The target was a lactococcin 972 family bacteriocin from Actinomycetes.

Target sequence: MDGTVVGGWSEDGGYFSDPSATAVSEEIMPAAATGTPRHTGKAEYTIINGTSHKRAHGWTTWTGVLHYTHARLEHYWPHSGVIASSGRRWGKGGTEAYTRWVAYNPNKPSNGNGKARTYYGK

Starting nanobody, numbered sequentially rather than by an antibody scheme: QVQLQESGGGLVQAGGSLRLSCAASGNILSINSMGWYRQAPGKERELVAGISSGGSTNYADSVKGRFTISRDNAKNTVYLQMNSLKPEDTAVYYCAVEVTLRDTPGESENYWGQGTQVTVSS

This is the structural model for those sequences.
């Protein structure tokens, strides 16, 4: 099963989620399967050999639900595609995903280093 | 999938104004970026204006000061206010959006409208 994106975070727009996927009728969720996902995403920065580097990093907890976290550095729109990806990291407790460090120019963040985005789903 | 409904094109005299609209609908979890491209006969398609989910804008040099992009996140709609139109603005204008879909294995994808004709007469 490939899983379906339920929500995420983007460094330029903040958090987003599917209200219908997180909506809960009080009668339809078993106690063992119920849980509100909690997701954190961030862009992280460091210096490696004098050069600024960036990665995307995400964490999700979703009690009782098999889920994933996925971190990516994506091209800034209008370009498309992926500069770096953690892949989907599946688990039932907490999941964590981060990309490799990618060099970037802090004065021109759209110049080839990518927009940090994180996703979670089930 | 995603449907883009464009409107607001037409024939206008030089110096005049038009406002383009593009509403996105479909199986959309979130819209990350929206914008407009244009293509004149015999020329390559070029970016006119873009706007991120956080409200950051960018414009082609040829339209700065004359065109204003804006978005209404509640309606998933992007607008392009085009003032002081010139004959060289004559083109087919395409709405473009970067979205995260609920149902695809990809985390974000770009969609294009069918285009709307803008003709500026001298």
């Amino acid at each position: 099963m490939d899983g379906t994106v339920v929500g995420g975070w983007s460094e330029d727009g903040g958090y987003f989620s599917d209200p219908s996927a997180t909506a809960v009728s009080e009668e339809i969720m078993p106690a063992a399967a119920t849980g509100t996902p909690r997701h954190t995403g961030k862009a992280e920065y460091t210096i490696i050999n004098g050069t600024s580097h960036k990665r995307a990093h995400g964490w999700t907890t979703w009690t009782g639900v098999l889920h994933y976290t996925h971190a990516r550095l994506e091209h800034y729109w209008p370009h498309s595609g992926v500069i770096a990806s953690s892949g989907r990291r599946w688990g039932k407790g907490g999941t964590e995903a981060y990309t490799r460090w990618v060099a970037y120019n802090p004065n021109k963040p759209s110049n080839g280093n990518g927009k940090a985005r994180t996703y979670y789903g089930k | 999938q995603v449907q883009l409904q464009e409107s607001g094109g037409g024939l206008v005299q030089a110096g005049g104004s038009l406002r383009l609209s593009c509403a996105a609908s479909g199986n959309i979890l979130s819209i990350n970026s929206m914008g407009w491209y244009r293509q004149a006969p015999g020329k390559e398609r070029e970016l006119v204006a873009g706007i991120s989910s956080g409200g950051s804008t960018n414009y082609a040099d040829s339209v700065k000061g004359r065109f204003t992009i804006s978005r209404d996140n509640a309606k998933n709609t992007v607008y392009l206010q085009m003032n002081s139109l010139k004959p060289e603005d004559t083109a087919v204008y395409y709405c473009a959006v970067e979205v995260t879909l609920r149902d695809t294995p990809g985390e974000s994808e770009n969609y294009w409208g069918q285009g709307t004709q803008v003709t500026v007469s001298s």

All structures and binding effects described here were computed, not measured, and remain predictions however plausible they seem.

## Variant 1: E109R

The sequence containing E109R was predicted to bind far more tightly than the starting nanobody. Neither glutamate nor arginine at this CDR3 position held a steady contact with the target, so the benefit was presumably indirect. Elsewhere, binder Glu98 gained a salt bridge to target Arg117, while binder Thr100 lost its hydrogen bond to that arginine and settled against target Phe16. The variant became the template, the design on which further substitutions were made.

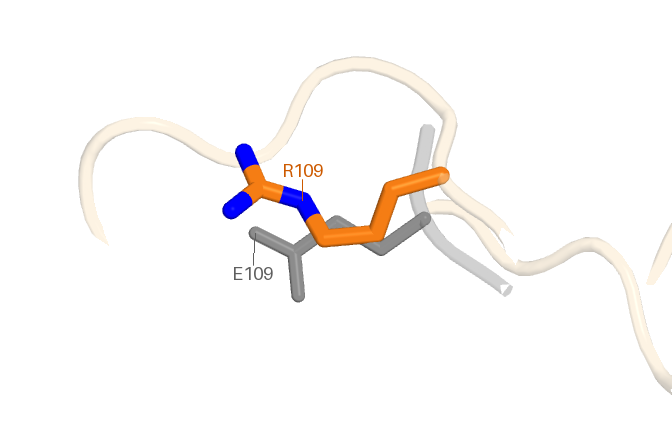
E109R, with the old side chain gray and the new one orange; target residues, blue in these close-ups, are too distant to appear here. Throughout, dashed lines are the polar contacts of just the one model drawn; the text goes by what most predictions agree on, which may be fewer bonds.

## Variant 2: M34V and N110T

Here M34V and N110T sharply lowered predicted binding. In the template, CDR1 Met34 grazed target Trp77, and CDR3 Asn110 hydrogen-bonded to the backbone of target Pro78 and rested on Ser80. Both replacements were β-branched and of shorter reach, but the variant could not be placed reliably on the target, and their effects could not be separated.

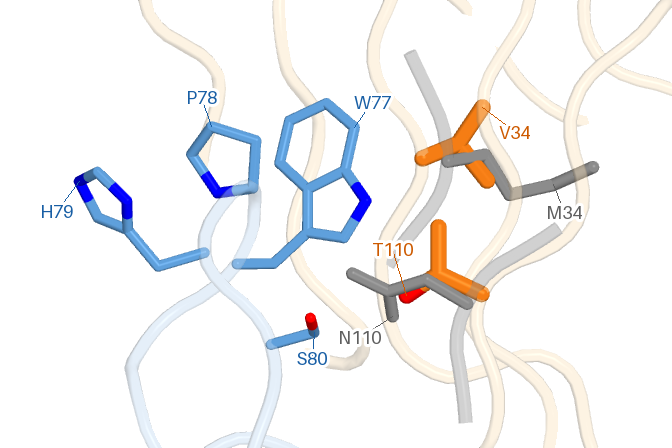
N110T and M34V, overlaid on the template's pose, with target Trp77, Pro78 and Ser80.

## Variant 3: G54R and G106M

When G54R and G106M were introduced into the template, modelled binding declined steeply. CDR2 Gly54 had lightly touched target Asp12 and Gly13, and CDR3 Gly106 had brushed target Val5 and Arg88. No dependable pose emerged. Glycine permits tight turns and close approach, so a long side chain at either site may have distorted a loop.

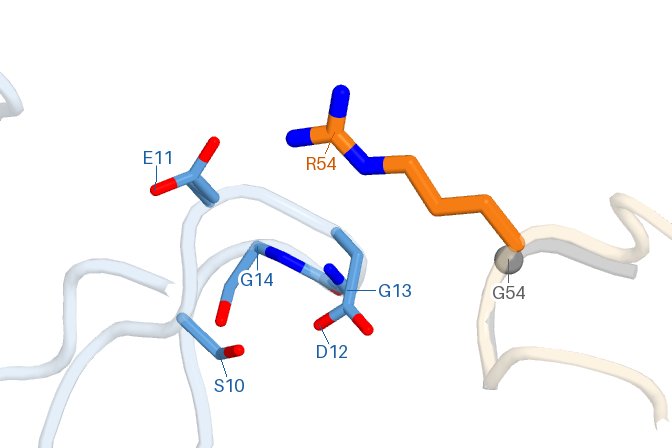
G54R with target Ser10 through Gly14.

## Variant 4: A96M and P105S

A96M with P105S was probably a far looser binder than the template, and its modelled position was uncertain. Binder Ala96 had lain against target Trp77, where methionine may have been too bulky. Binder Pro105 had only skimmed target Arg88, but its ring could have helped to hold CDR3 in shape.

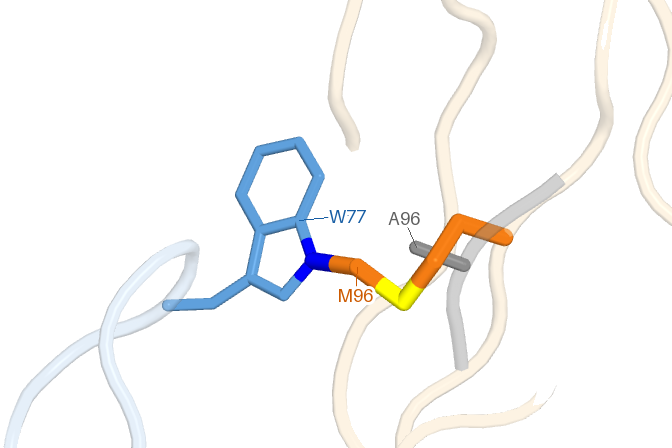
A96M beside target Trp77.

## Variant 5: T100W, S108D and N110H

The sequence containing T100W, S108D and N110H was predicted to bind much more loosely, with no well-defined pose. All three lay in CDR3, and Asn110 was again taken from its place beside target Pro78. Thr100 had nestled against target Val5, Phe16 and Tyr119, perhaps leaving little room for an indole ring. Ser108 had made backbone hydrogen bonds with target Arg72 and Tyr119 and a further hydrogen bond to Arg117. Aspartate might have complemented those arginines, but would also have approached the like charge of target Glu74.

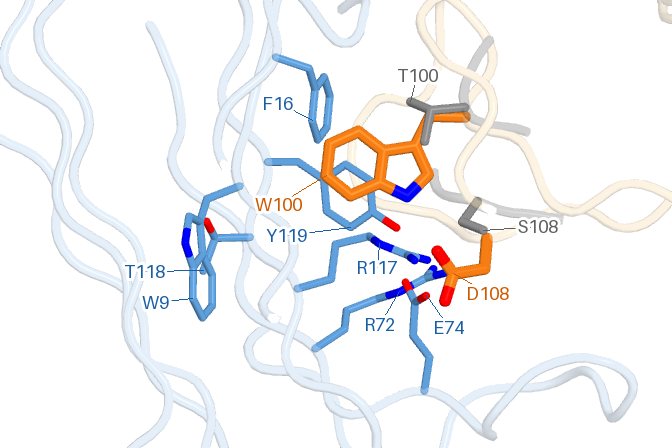
T100W and S108D, overlaid on the template's pose, with target Phe16, Arg72, Glu74, Arg117 and Tyr119.

## Variant 6: S33D, G35S and S108N

Here S33D, G35S and S108N greatly reduced predicted binding and left the complex unresolved. CDR1 Ser33 had rested on target Trp77, with Gly35 at the fringe of that contact. A carboxylate is costly to bury against an aromatic ring, which offered one explanation. Enlarging binder Ser108 within its hydrogen-bond network offered another.

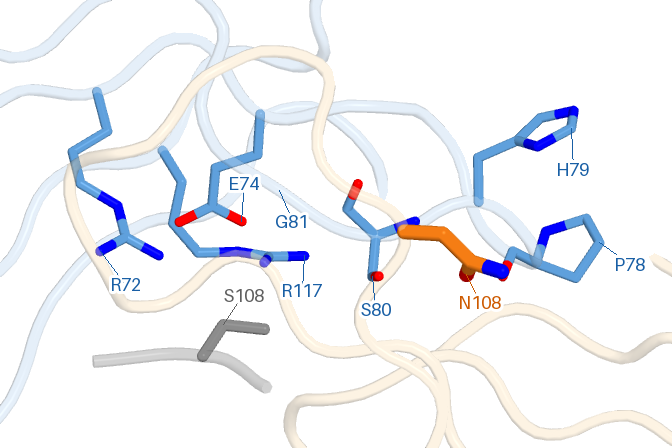
S108N, overlaid on the template's pose, with target Arg72, Glu74 and Arg117.

## Variant 7: L29Q, E98Q and S108N

With L29Q, E98Q and S108N in the template, computed binding fell markedly, and no pose was convincing. CDR1 Leu29 had covered target Val5, Val6, Phe16 and Asp18, a mostly nonpolar patch likely to suit glutamine less well. Binder Glu98 had formed salt bridges with target Lys115 and Arg117. An amide there would relieve repulsion from target Glu74 but forfeit that ion pairing. With binder Ser108 also changed, no single cause could be assigned.

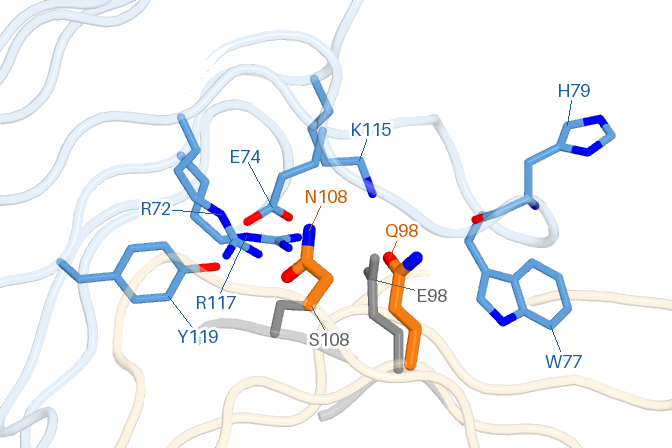
E98Q and S108N, overlaid on the template's pose, with target Glu74, Lys115 and Arg117.

## Variant 8: S30R

S30R alone was probably looser in binding than the template. Like the serine, the CDR1 arginine lay against target Phe16, and it added hydrogen bonds to the backbone of target Gly13 and Gly14. However, binder Ser108 lost its backbone hydrogen bond to target Arg72. The local gain may have come at the expense of the fit of CDR3.

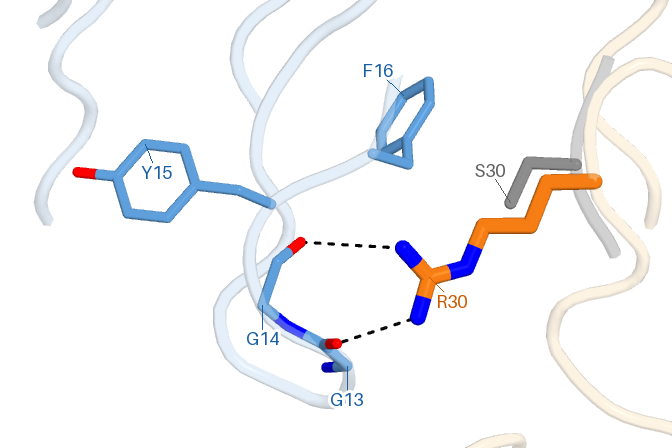
S30R with target Gly13, Gly14, Tyr15 and Phe16.

## Variant 9: L29R, S33T and S108R

The sequence containing L29R, S33T and S108R was expected to bind far more weakly and had no reliable placement. Binder position 29 now carried a charge where leucine had met target Val5 and Phe16, and position 108 brought a positive charge toward target Arg72 and Arg117. Either seemed a likelier liability than the methyl group added at position 33, beside target Trp77.

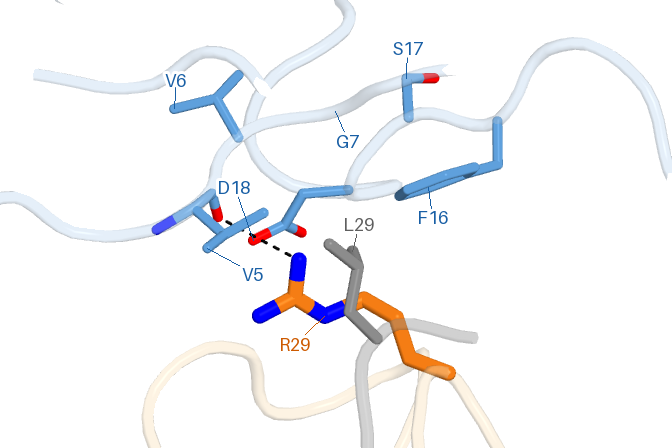
L29R with target Val5, Val6, Phe16 and Asp18.

## Variant 10: L29S, S33D and S108N

Here L29S, S33D and S108N brought a large drop in predicted binding, again without a trustworthy pose. Serine at binder position 29 offered little of the nonpolar surface that leucine had presented to target Val5, Val6 and Phe16. The other substitutions had both appeared in variant 6, which also fared poorly, so the loss could not be laid on L29S alone.

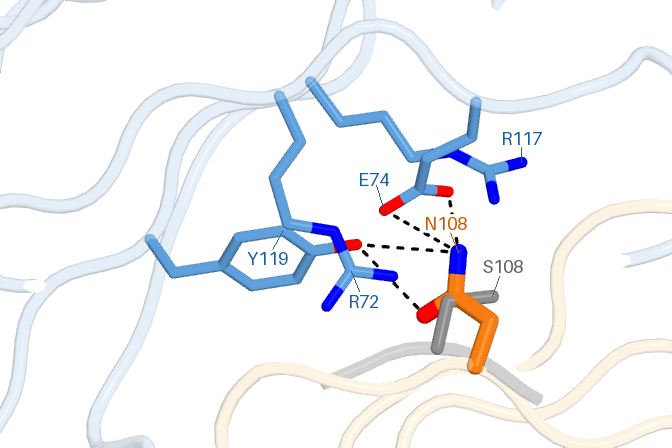
S108N with target Arg72, Glu74, Arg117 and Tyr119.

## Variant 11: T104V and N110T

When T104V and N110T were introduced, predicted binding improved. CDR3 Thr104 had contacted target Asp2 and hydrogen-bonded to the backbone of Gly3, whereas valine, similar in shape but without a hydroxyl, only grazed target Thr4. Binder Thr110 gave up the hydrogen bond to target Pro78 and just brushed Ser80.

These weaker local contacts did not explain the gain. Elsewhere, binder Asn32 and Ser52 acquired hydrogen bonds to target Arg117 and Asp12, respectively, while binder Glu98 lost its salt bridges. Since N110T was tolerated here, suspicion for variant 2 shifted toward M34V. This variant became the template.

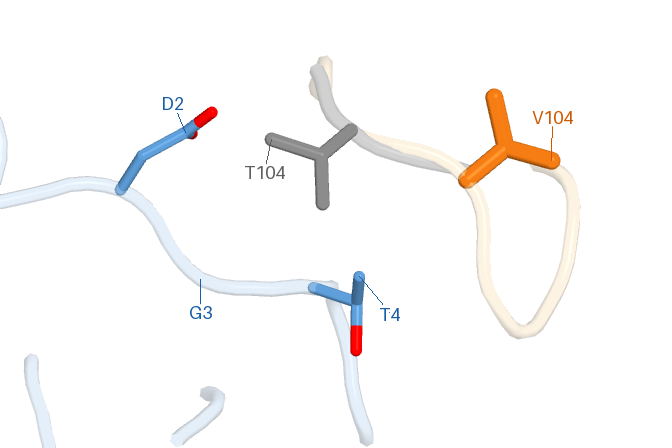
T104V with target Asp2, Gly3 and Thr4.

## Variant 12: S30R

S30R, applied to the new template, was probably far looser in binding. Binder Ser30 had still rested on target Phe16, but this time the arginine variant yielded no credible pose. Contacts therefore could not explain why the penalty was larger than in variant 8.

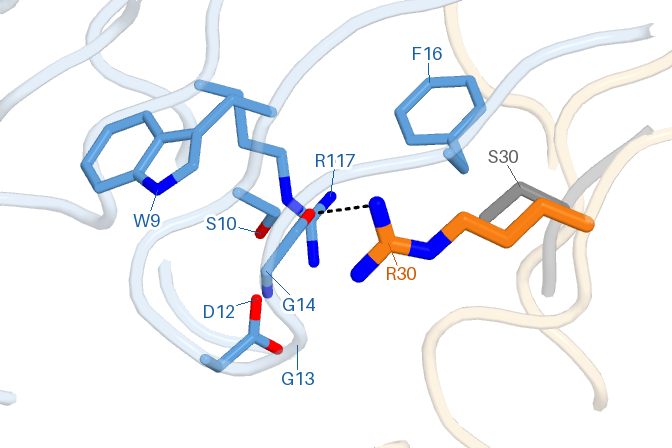
S30R with target Asp12, Gly13, Gly14 and Phe16.

## Variant 13: M34V and V104S

The sequence containing M34V and V104S was predicted to bind much more loosely and could not be positioned with confidence. Binder Met34 and Val104 had made only glancing contact with target Trp77 and Thr4, respectively. Position 34 usually points into the nanobody core, so valine may have unsettled CDR1 here and in variant 2, although M34V was never tested alone.

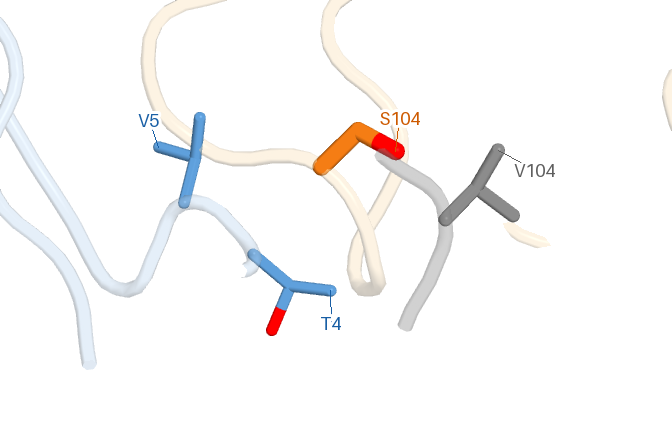
V104S, overlaid on the template's pose, with target Thr4 and Val5.

## Variant 14: S30D, I51V and E107L

Here S30D, I51V and E107L strongly lowered modelled binding, leaving the pose in doubt. CDR3 Glu107 had lain against target Val5 and Tyr119, hydrogen-bonded to His70 and formed a salt bridge with Arg88. Leucine could supply neither polar interaction, making it a plausible culprit. However, binder Asp30 also put a charge beside target Phe16, and I51V trimmed a CDR2 residue on the margin of target Trp77.

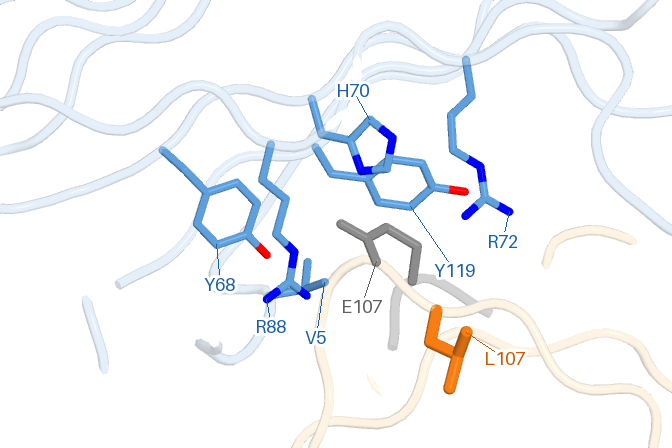
E107L, overlaid on the template's pose, with target Val5, His70, Arg88 and Tyr119.

## Variant 15: L29K and S33T

When L29K and S33T entered the template, predicted binding declined sharply, and no settled pose was found. Binder Leu29 had spanned target Val5, Phe16, Ser17 and Asp18. Lysine might have paired with that aspartate, but like the other polar replacements it probably matched the hydrophobic patch poorly. A contribution from binder Thr33, beside target Trp77, could not be excluded.

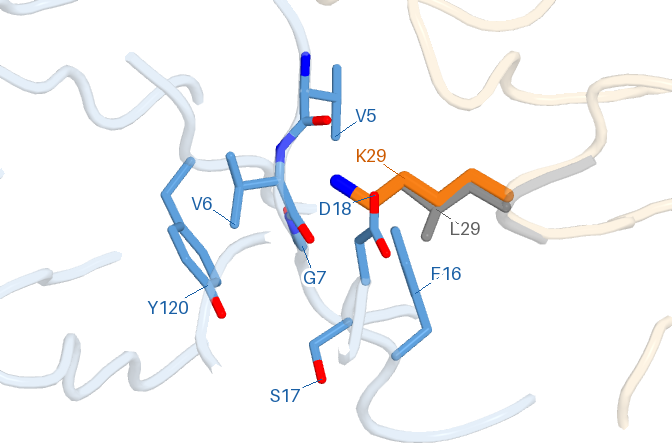
L29K, overlaid on the template's pose, with target Val5, Phe16, Ser17 and Asp18.

## Variant 16: S30R, N32Y and S33Y

The CDR1 combination of S30R, N32Y and S33Y was probably tighter in binding than the template. Binder Arg30 kept contact with target Phe16 and hydrogen-bonded to the backbone of Gly13. Binder Tyr32 traded the asparagine's hydrogen bond to target Arg117 for broader packing across Ser10, Phe16 and Arg117, while binder Tyr33 set an aromatic side chain against target Trp77. Binder Glu98 regained its salt bridge to target Arg117.

Because S30R alone had been unfavorable on this template, one or both tyrosines presumably outweighed its cost or helped to accommodate it. All three substitutions were kept.

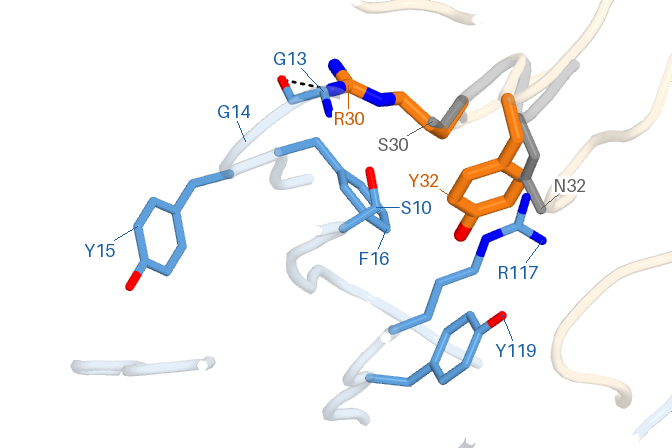
N32Y and S30R with target Ser10, Gly13, Phe16 and Arg117.

## The final design and the target's preferences

Variant 16 was the best design overall, carrying S30R, N32Y, S33Y, T104V, E109R and N110T. It was predicted to bind far more tightly than the starting nanobody, with moderate confidence in the modelled interface.

Final sequence: QVQLQESGGGLVQAGGSLRLSCAASGNILRIYYMGWYRQAPGKERELVAGISSGGSTNYADSVKGRFTISRDNAKNTVYLQMNSLKPEDTAVYYCAVEVTLRDVPGESRTYWGQGTQVTVSS

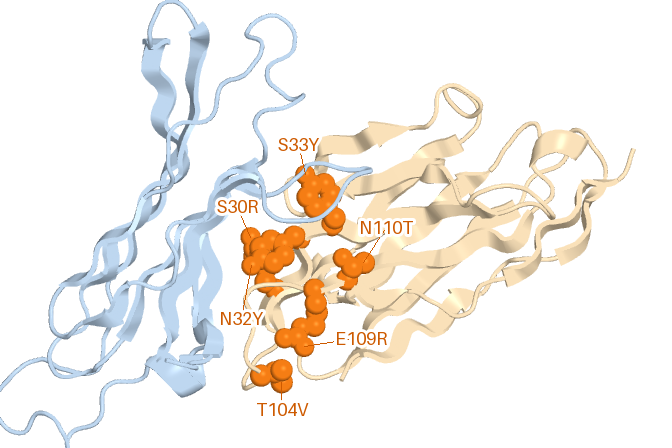
The final complex, with the target pale blue, the binder pale orange and the substituted side chains as orange spheres.

The predictions favored a binder that covered the target's exposed nonpolar groups. Binder Leu29 and the compact Thr100 served the patch around target Val5, and Tyr32 lay across target Phe16 and Arg117. Binder Tyr33 and the framework residues Tyr37 and Leu47 met target Trp77 and Pro78. Complementary charges completed the interface: binder Glu107 paired with target Arg72 and Arg88, Glu98 with Arg117, and Arg102 with Asp18. Binder Gly54 added a backbone hydrogen bond to target Asp12. Arginine was preferred to glutamate at binder position 109 despite making no steady contact.

On the binder, the predictions argued against arginine at position 30 without the accompanying tyrosines. Less directly, since these changes came only in combinations, they disfavored polar or charged residues at 29, aspartate or threonine at 33, valine at 34, anything larger than serine at 108, and removal of the carboxylates at 98 and 107.